Researcher: The target is an archaeal protease, with the sequence MKVAILLDNYVEEVEFLYPYYRLKEEGFEVVSLAHREGEYRGKNGMVLRAERSLGKDDHLNFDAVFIPGGYAPDHLRRHREMVDFIRSMNSSGKVIAAVCHGPWLLASAEIISGKRVTSFHSIRDDLVHAGAIYTGNTVEVDGNIITGTDPSALPPMMREMIRILKRNP

The starting minibinder is SERLRELIDVLRRHGIVVRFDREGRAFLGFLNRDGRVRDFRFRFPSPDDAPSLFRFLTKFADVLRADDRARR

Predicted complex (target, then binder):
């Protein structure tokens, strides 16, 4: 099974690297994916690499996507093709996980109306106005959508993501 | 730097290796399926990044420790 982890500048590095490590440890194929392949700078100045540029039909090539936080989700949602990728992943029933500010991208993709979600607390109002049912739990799961608040949510978020992927409908 | 070594050891126990070059720039690599580190692509590009490296390693180690407790 193949998982995309999205990348852009000002990512919270641990919210990228822990899922990258944990999913590889579990035996998944993990691809760092951005608007354009190359190097990006995280919030603390770490250089991270996007292994691939997003392709037009990439929703066919991945079983899941993970969206790390920091300010990267604000950069990601500026790209129409990235928003379209998230919409296509959702309409295909693929697993979508987003931590911290990552749910901003889900709101831009218009896939959270009526869905139970959580996030970093500062974007609650954005998600509520996007039509979500905001719970504020550390981790929230609603169908194919997994959300989490901050780095402390990462281990339980990965557990849910792995559980759903290994059940393989 | 005793504390730095402690943080690096937490990562190493989880298959995450930290290496330094001759200029003191830090690189991170992950063990692949064959148990060997093959890729040190994640890096702090300046030796003057030590405070940022320390903050990052602290956050990552905290998540890994929480992960260990959750697996019991």
């Amino acid at each position: 099974m193949k998982v995309a982890i999205l990348l852009d500048n000002y990512v919270e590095e641990v919210e990228f690297l822990y899922p990258y490590y944990r999913l590889k440890e579990e035996g998944f194929e993990v691809v760092s994916l951005a608007h354009r392949e190359g190097e990006y700078r995280g919030k603390n100045g770490m250089v991270l690499r996007a292994e691939r540029s997003l392709g037009k039909d990439d929703h066919l090539n991945f079983d899941a996507v993970f969206i790390p936080g920091g300010y990267a989700p604000d950069h990601l949602r500026r790209h129409r093709e990235m928003v379209d990728f998230i919409r296509s992943m959702n309409s295909s029933g693929k697993v979508i996980a987003a931590v911290c500010h990552g749910p901003w991208l889900l709101a831009s993709a218009e896939i959270i109306s009526g869905k139970r979600v959580t996030s970093f607390h500062s974007i609650r109002d954005d998600l509520v106005h996007a039509g979500a049912i905001y719970t504020g739990n550390t981790v929230e799961v609603d169908g194919n959508i997994i959300t989490g608040t901050d780095p402390s949510a990462l281990p339980p978020m990965m557990r849910e993501m792995i559980r759903i992927l290994k059940r393989n409908p | 730097s005793e504390r730095l070594r402690e943080l690096i050891d937490v990562l190493r126990r989880h298959g995450i290796v930290v290496r330094f070059d001759r200029e003191g720039r830090a690189f991170l690599g992950f063990l692949n399926r064959d148990g060997r580190v093959r890729d040190f692509r994640f890096r702090f590009p300046s030796p003057d990044d030590a405070p940022s490296l320390f903050r990052f390693l602290t956050k990552f180690a905290d998540v890994l420790r929480a992960d260990d407790r959750a697996r019991r």

Modeller: All structures and binding outcomes here are computer predictions, not measurements.

Researcher: The first mutant makes the binder changes His14Lys, Phe30Ile and Phe56Trp. On the target, His14 hydrogen-bonds to Tyr21, Phe30 lies against Leu17, Tyr20 and Tyr21, and Phe56 covers Glu13, Val14, Leu17 and Met46. What happens?

Modeller: It comes out behind in the prediction. Lys14 lacks the hydrogen bond, Ile30 loses the target's Leu17, and Trp56 loses its Val14. Thinner coverage of this hydrophobic patch may be the cost.

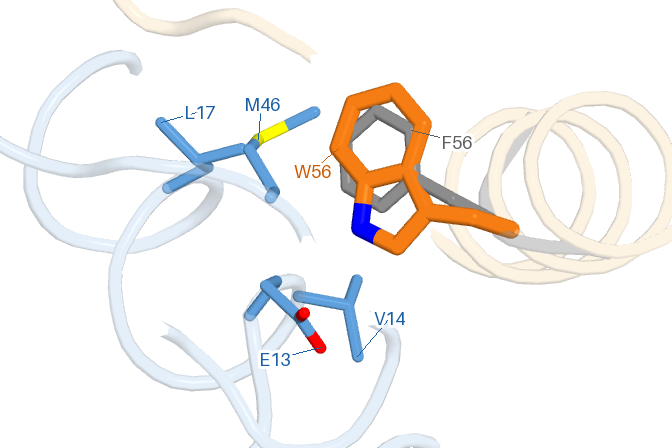
Phe56Trp beside the target's Glu13, Val14, Leu17 and Met46, with the old side chain gray, the new one orange and target residues blue. Dashes in these pictures mark polar contacts in a single prediction; a bond that most other predictions lack is treated as absent in the text.

Researcher: What about Ile16Gln, Phe44Tyr and Leu64Val? Ile16 touches the target's Tyr21, loop residue Phe44 its Gly45 and Met46, and Leu64 its Tyr18 and Tyr21.

Modeller: The prediction puts this behind the parent. Gln16 and Tyr44 keep their partners, but the shorter Val64 and the binder's His14 both lose the target's Tyr21, probably leaving that ring less buried.

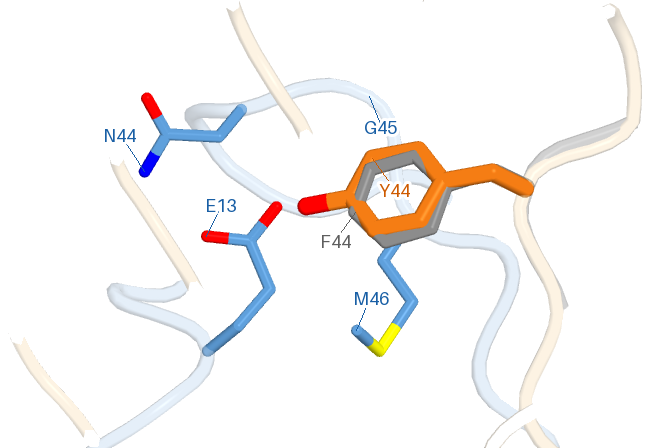
Phe44Tyr with the target's Asn44, Gly45 and Met46.

Researcher: Next come Phe30Leu, Arg41Leu and Ala70Leu. Phe30 meets the target's Leu17, Tyr20 and Tyr21. Arg41, on the third strand, pairs with its Glu51 but sits near its Arg49, while Ala70 grazes its Arg159.

Modeller: This one comes out ahead in the prediction and becomes the parent. Leu30 touches the target's Tyr20 and Lys24, Leu41 rests on its Arg49, and Leu70 reaches its Pro155, Pro156 and Arg159. Less charge repulsion and more nonpolar contact could both contribute.

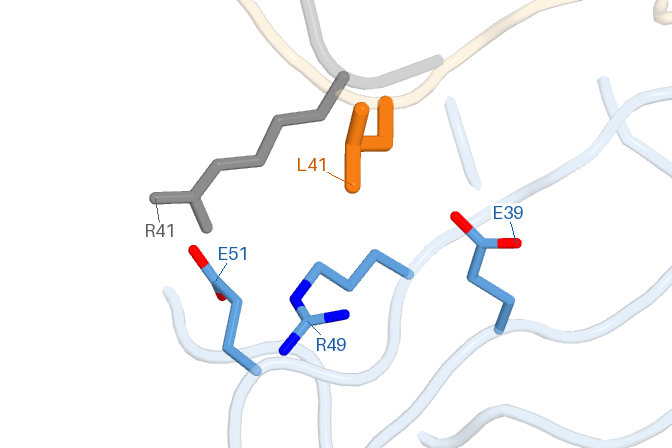
Arg41Leu with the target's Glu39, Arg49 and Glu51.

Researcher: And Pro45Arg, Phe56Tyr and Lys59Glu? Pro45 sits on the target's Val47, Phe56 on its Glu13, Leu17 and Met46, and Lys59 forms a salt bridge with its Glu12.

Modeller: They come out far behind in the prediction. Glu59 now faces the target's Glu12, and Arg45 its Arg41, so like charges probably repel at both places. Tyr56 also loses the target's Leu17.

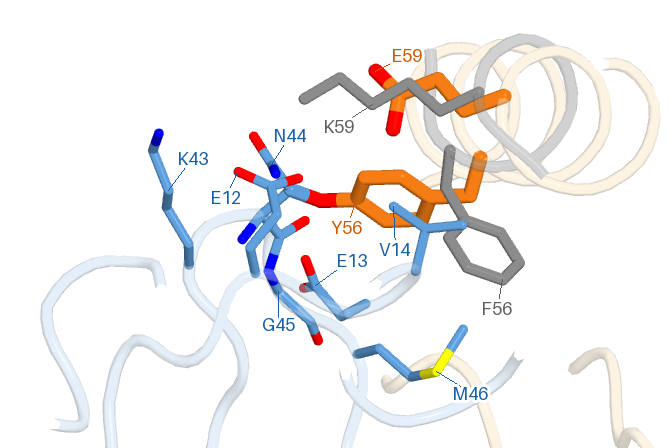
Phe56Tyr and Lys59Glu near the target's Glu12, Glu13, Val14 and Met46.

Researcher: Consider Arg38Pro and Ala66Arg. Arg38 lies in a loop near the target's positive Lys24, and Ala66 only brushes its Pro155.

Modeller: The pair comes out ahead in the prediction and is carried forward. Pro38 has no lasting contact, while Arg66 reaches the target's Ser152. Removing a repulsion may help, as may the added reach.

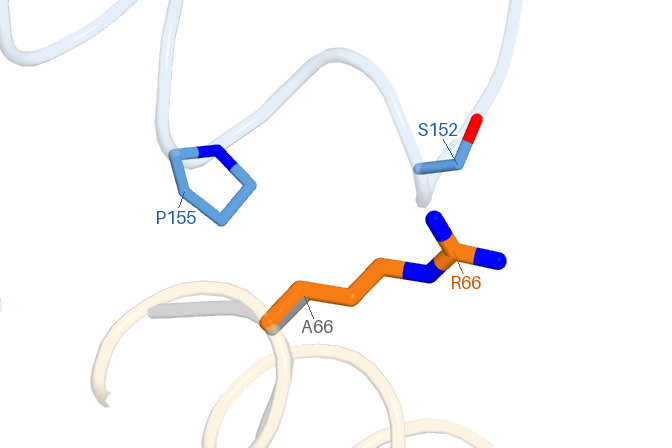
Ala66Arg with the target's Ser152 and Pro155.

Researcher: How do Ile16Tyr, Leu41Trp and Pro45Asn fare? Ile16 contacts the target's Tyr21 and Pro45 its Val47, while Leu41 now just skims its Tyr20 and the strand around Arg49.

Modeller: Far behind the parent, in the prediction. Tyr16 keeps its partner, but neither Trp41 nor Asn45 holds a contact. Losing proline's packing and rigidity may loosen the loop.

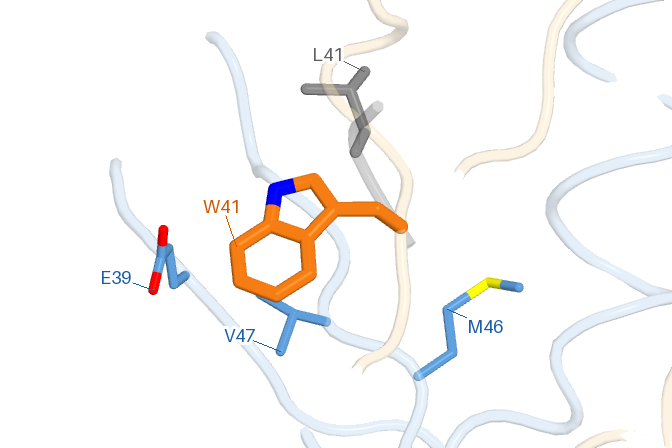
Leu41Trp near the target's Glu39, Met46 and Val47, with the old binder laid onto the new pose.

Researcher: Take Ile16Met, Leu41Ile and Arg43Ile. Ile16 meets the target's Tyr21, and Leu41 makes only glancing contacts. Arg43 forms a salt bridge with the target's Glu39, and both packs and backbone-bonds with its Val47.

Modeller: Again the mutant comes out far behind in the prediction. Met16 stays in contact and Ile41 finds no steady partner. Ile43 retains only the backbone bond, so the lost charge pair and packing are plausible costs.

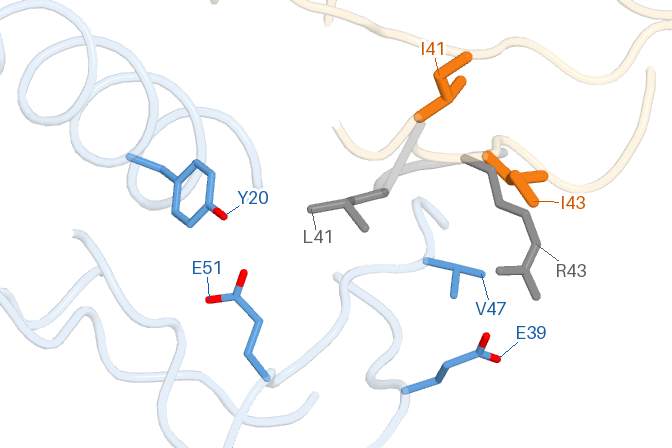
Arg43Ile and Leu41Ile with the target's Tyr20, Glu39, Val47 and Glu51.

Researcher: What of Leu30Phe, Leu41Phe and Phe44Trp? Leu30 lies on the target's Tyr20 and Tyr21, Leu41 is scarcely engaged, and Phe44 covers its Gly45 and Met46.

Modeller: In the prediction they come out behind. The larger side chains gain no partners, and the binder's Ser52 loses its hydrogen bond to the target's Asn44 backbone. The bulk may displace neighbours.

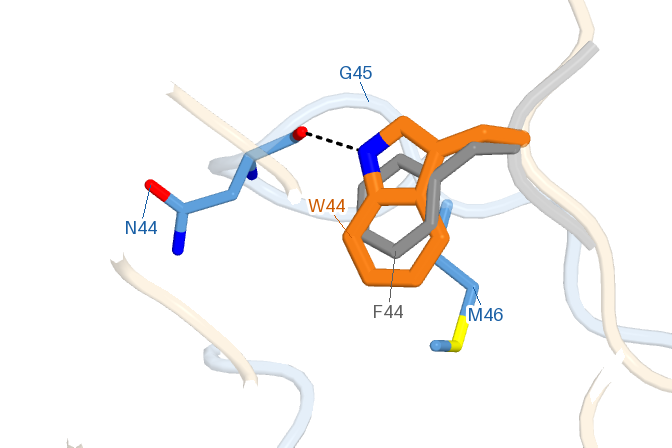
Phe44Trp with the target's Asn44, Gly45 and Met46.

Researcher: Now Phe56Glu, Leu70Met and Arg71Lys, along the second helix. Phe56 covers the target's Glu13, Val14, Leu17 and Met46, and Leu70 its Pro155, Pro156 and Arg159. Arg71 rests on its Arg22 and pairs with its Glu25.

Modeller: That leaves the design far behind in the prediction. Glu56 hydrogen-bonds to the target's Asn44 but sits near its acidic Glu12 and Glu13. Met70 keeps its contacts, while Lys71 loses the salt bridge and stays near the target's Arg22. Charge mismatch is the likely problem.

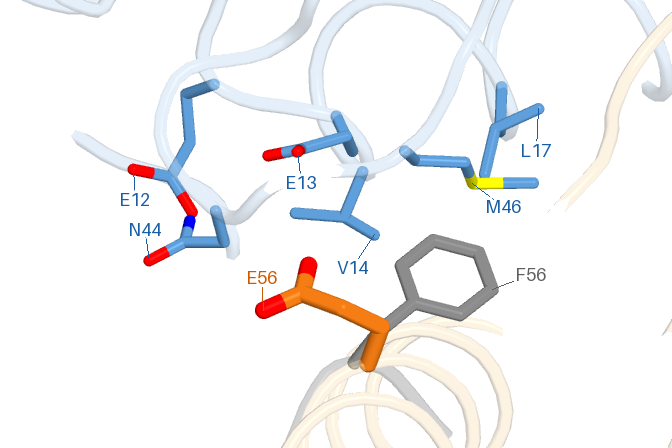
Phe56Glu with the target's Glu12, Glu13 and Asn44.

Researcher: And Phe44Ala, Ser52Gly and Phe60Tyr? Phe44 covers the target's Gly45 and Met46, Ser52 bonds to its Asn44 backbone, and Phe60 sits among its Val14, Leu17 and Tyr18.

Modeller: The prediction has this far behind. Tyr60 adds a hydrogen bond to the target's Leu17 backbone, but Ala44 keeps only its Met46, and Gly52 hardly reaches its Asn44. The grip on that target loop probably loosens.

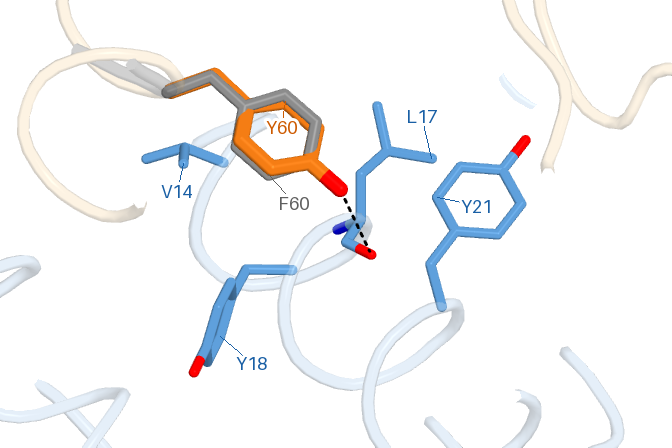
Phe60Tyr with the target's Val14, Leu17, Tyr18 and Tyr21.

Researcher: Suppose we make Ile16Leu, Arg43Lys and Leu70Lys. Ile16 touches the target's Tyr21, Arg43 its Glu39 and Val47, and Leu70 its Pro155, Pro156 and Arg159.

Modeller: The result comes out far behind in the prediction. Leu16 and Lys43 preserve their contacts, but Lys70 holds none. A positive side chain seems ill suited to two prolines and an arginine.

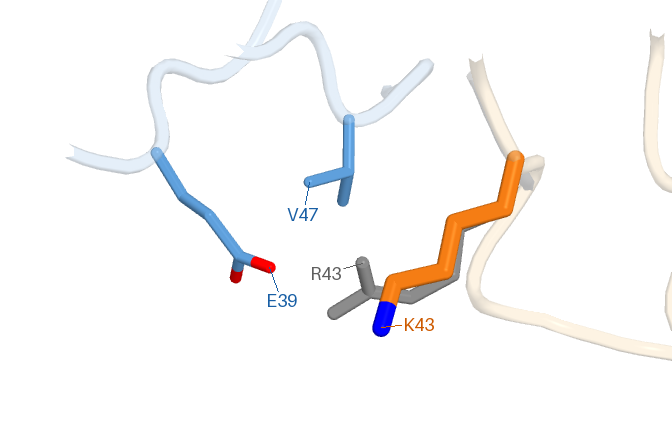
Arg43Lys with the target's Glu39 and Val47.

Researcher: What about Phe42Gly, Phe56Val and Arg72Gln? Phe42 packs against the target's Phe16, Leu17, Tyr20 and Leu48, and Phe56 against its Glu13, Val14, Leu17 and Met46. Arg72 has no stable partner.

Modeller: This comes out ahead in the prediction and is the new parent. Gly42 makes little contact, Val56 touches the target's Glu13 and Asn44, and Gln72 stays free. The binder's Asp39 gains a salt bridge with the target's Lys24, and its Phe40 meets the target's Arg49. Removing bulk may let the third strand settle differently, though no single change can be credited.

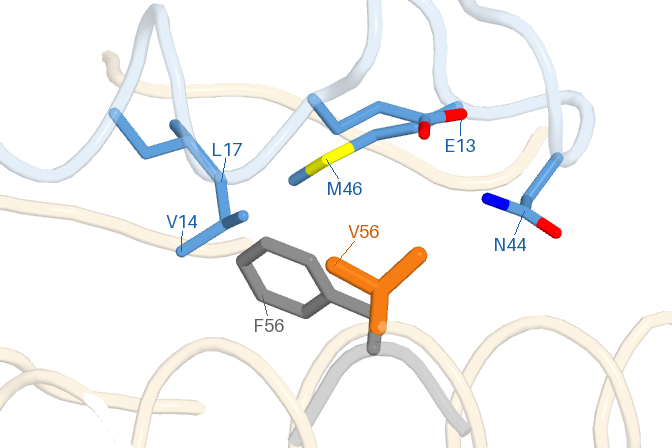
Phe56Val with the target's Glu13, Leu17, Asn44 and Met46.

Researcher: Then Gly42Phe, Val63Thr and Arg66Thr? Gly42 skims the target's Met46, Val47 and Leu48. Val63 nestles among its Val14, Tyr18, Pro151, Leu154 and Pro155, and Arg66 touches its Ser152.

Modeller: They come out far behind in the prediction. Phe42 regains its packing, but the binder's Asp39 and Phe40 lose their new contacts. Thr63 loses the target's Val14 and Pro151, and Thr66 trades its Ser152 for Pro155. A hydroxyl at 63 probably suits that hydrophobic hollow poorly.

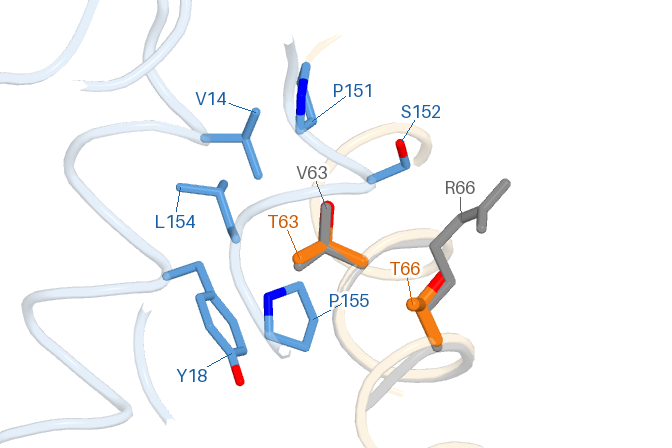
Val63Thr and Arg66Thr with the target's Val14, Tyr18, Pro151, Ser152 and Pro155.

Researcher: How about Arg43Val and Asp67Ile? Arg43 holds the target's Glu39 and Val47, while Asp67 hydrogen-bonds to its Tyr18 and touches its Pro155.

Modeller: Here the mutant comes out behind in the prediction. Val43 keeps the target's Val47 and Ile67 adds its Tyr21, but the salt bridge and the Tyr18 hydrogen bond disappear. The extra packing apparently cannot replace them.

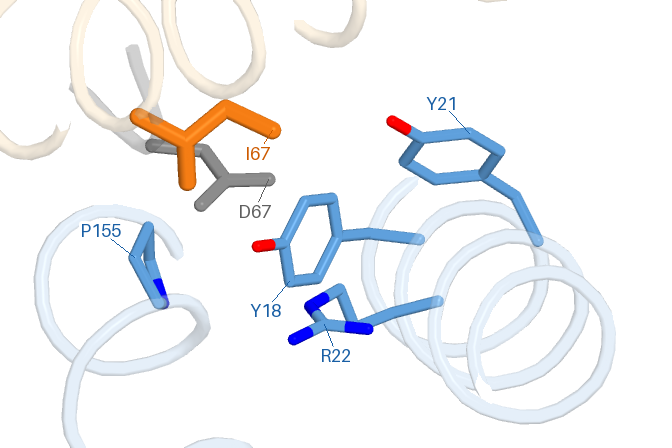
Asp67Ile with the target's Tyr18, Tyr21 and Pro155.

Researcher: And Arg43Lys with Arg55Ile? Arg43 engages the target's Glu39 and Val47, and Arg55 hydrogen-bonds to its Asn44.

Modeller: They come out about level in the prediction, so the parent stays. Lys43 keeps every contact, while Ile55 merely brushes the target's Asn44. This suggests that either positive residue serves at 43 and that the bond from 55 is dispensable.

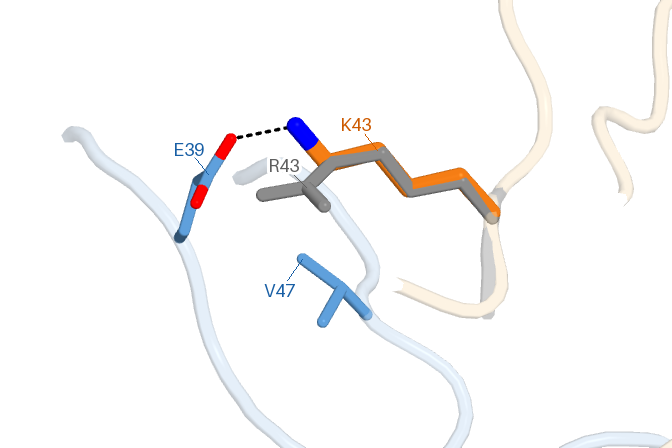
Arg43Lys beside the target's Glu39 and Val47.

Researcher: What of Leu41Ile, Leu64Tyr and Arg71Ile? Leu41 now lies on the target's Leu17 and Tyr20, Leu64 on its Tyr18 and Tyr21, and Arg71 meets its Arg22 and Glu25.

Modeller: The prediction places this far behind. Ile41 gains partners, including a backbone bond to the target's Arg49, but Tyr64 loses its Tyr21 and Ile71 has no lasting contact. The binder's Asp39 also loses its salt bridge. Those losses seem to outweigh the gain.

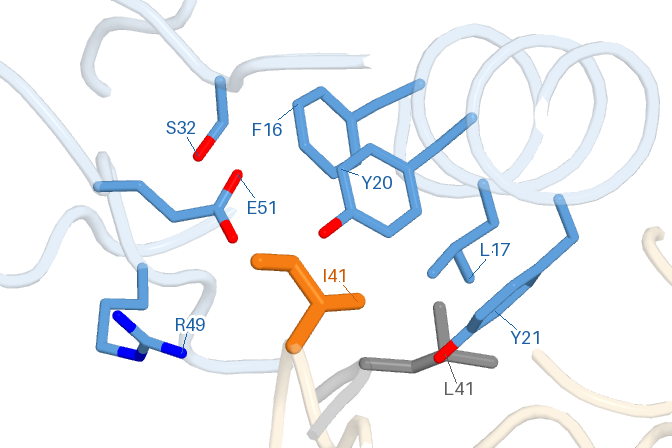
Leu41Ile with the target's Phe16, Tyr20, Tyr21, Arg49 and Glu51.

Researcher: Which design is best overall?

Modeller: The parent carrying Phe30Leu, Arg38Pro, Arg41Leu, Phe42Gly, Phe56Val, Ala66Arg, Ala70Leu and Arg72Gln. It comes out far ahead of the start in the prediction, with a confidently modelled interface. Its sequence is SERLRELIDVLRRHGIVVRFDREGRAFLGLLNRDGRVPDFLGRFPSPDDAPSLFRVLTKFADVLRRDDRLRQ

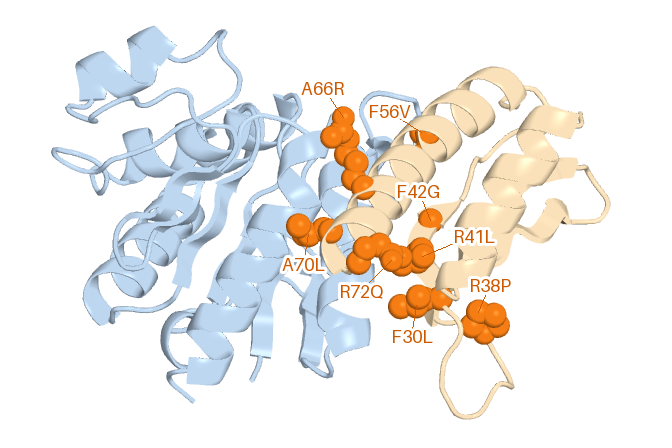
The final complex, with the target pale blue, the binder pale orange and side chains that differ from the start as orange spheres.

Researcher: So what does this target want from a binder?

Modeller: Since changes came in groups, the lessons for each position are inferences. The predictions favor nonpolar side chains at binder positions 16, 30, 41, 60, 63 and 64, covering the target's helix from Val14 to Tyr21. They also favor Leu70 against the target's Pro155 and Pro156, and Phe44 and Pro45 against its Gly45 to Val47, with small residues at 42 and 56.

Around that core, they favor matched polar pairs: a positive residue at 43 for the target's Glu39, Lys59 for its Glu12, Arg71 for its Glu25, Asp39 for its Lys24, Asp67 for its Tyr18 and Ser52 for its Asn44 backbone. They weigh against acids near the target's Glu12 and Glu13, polar residues at 63 or 70, and larger rings at 41, 44 or 56.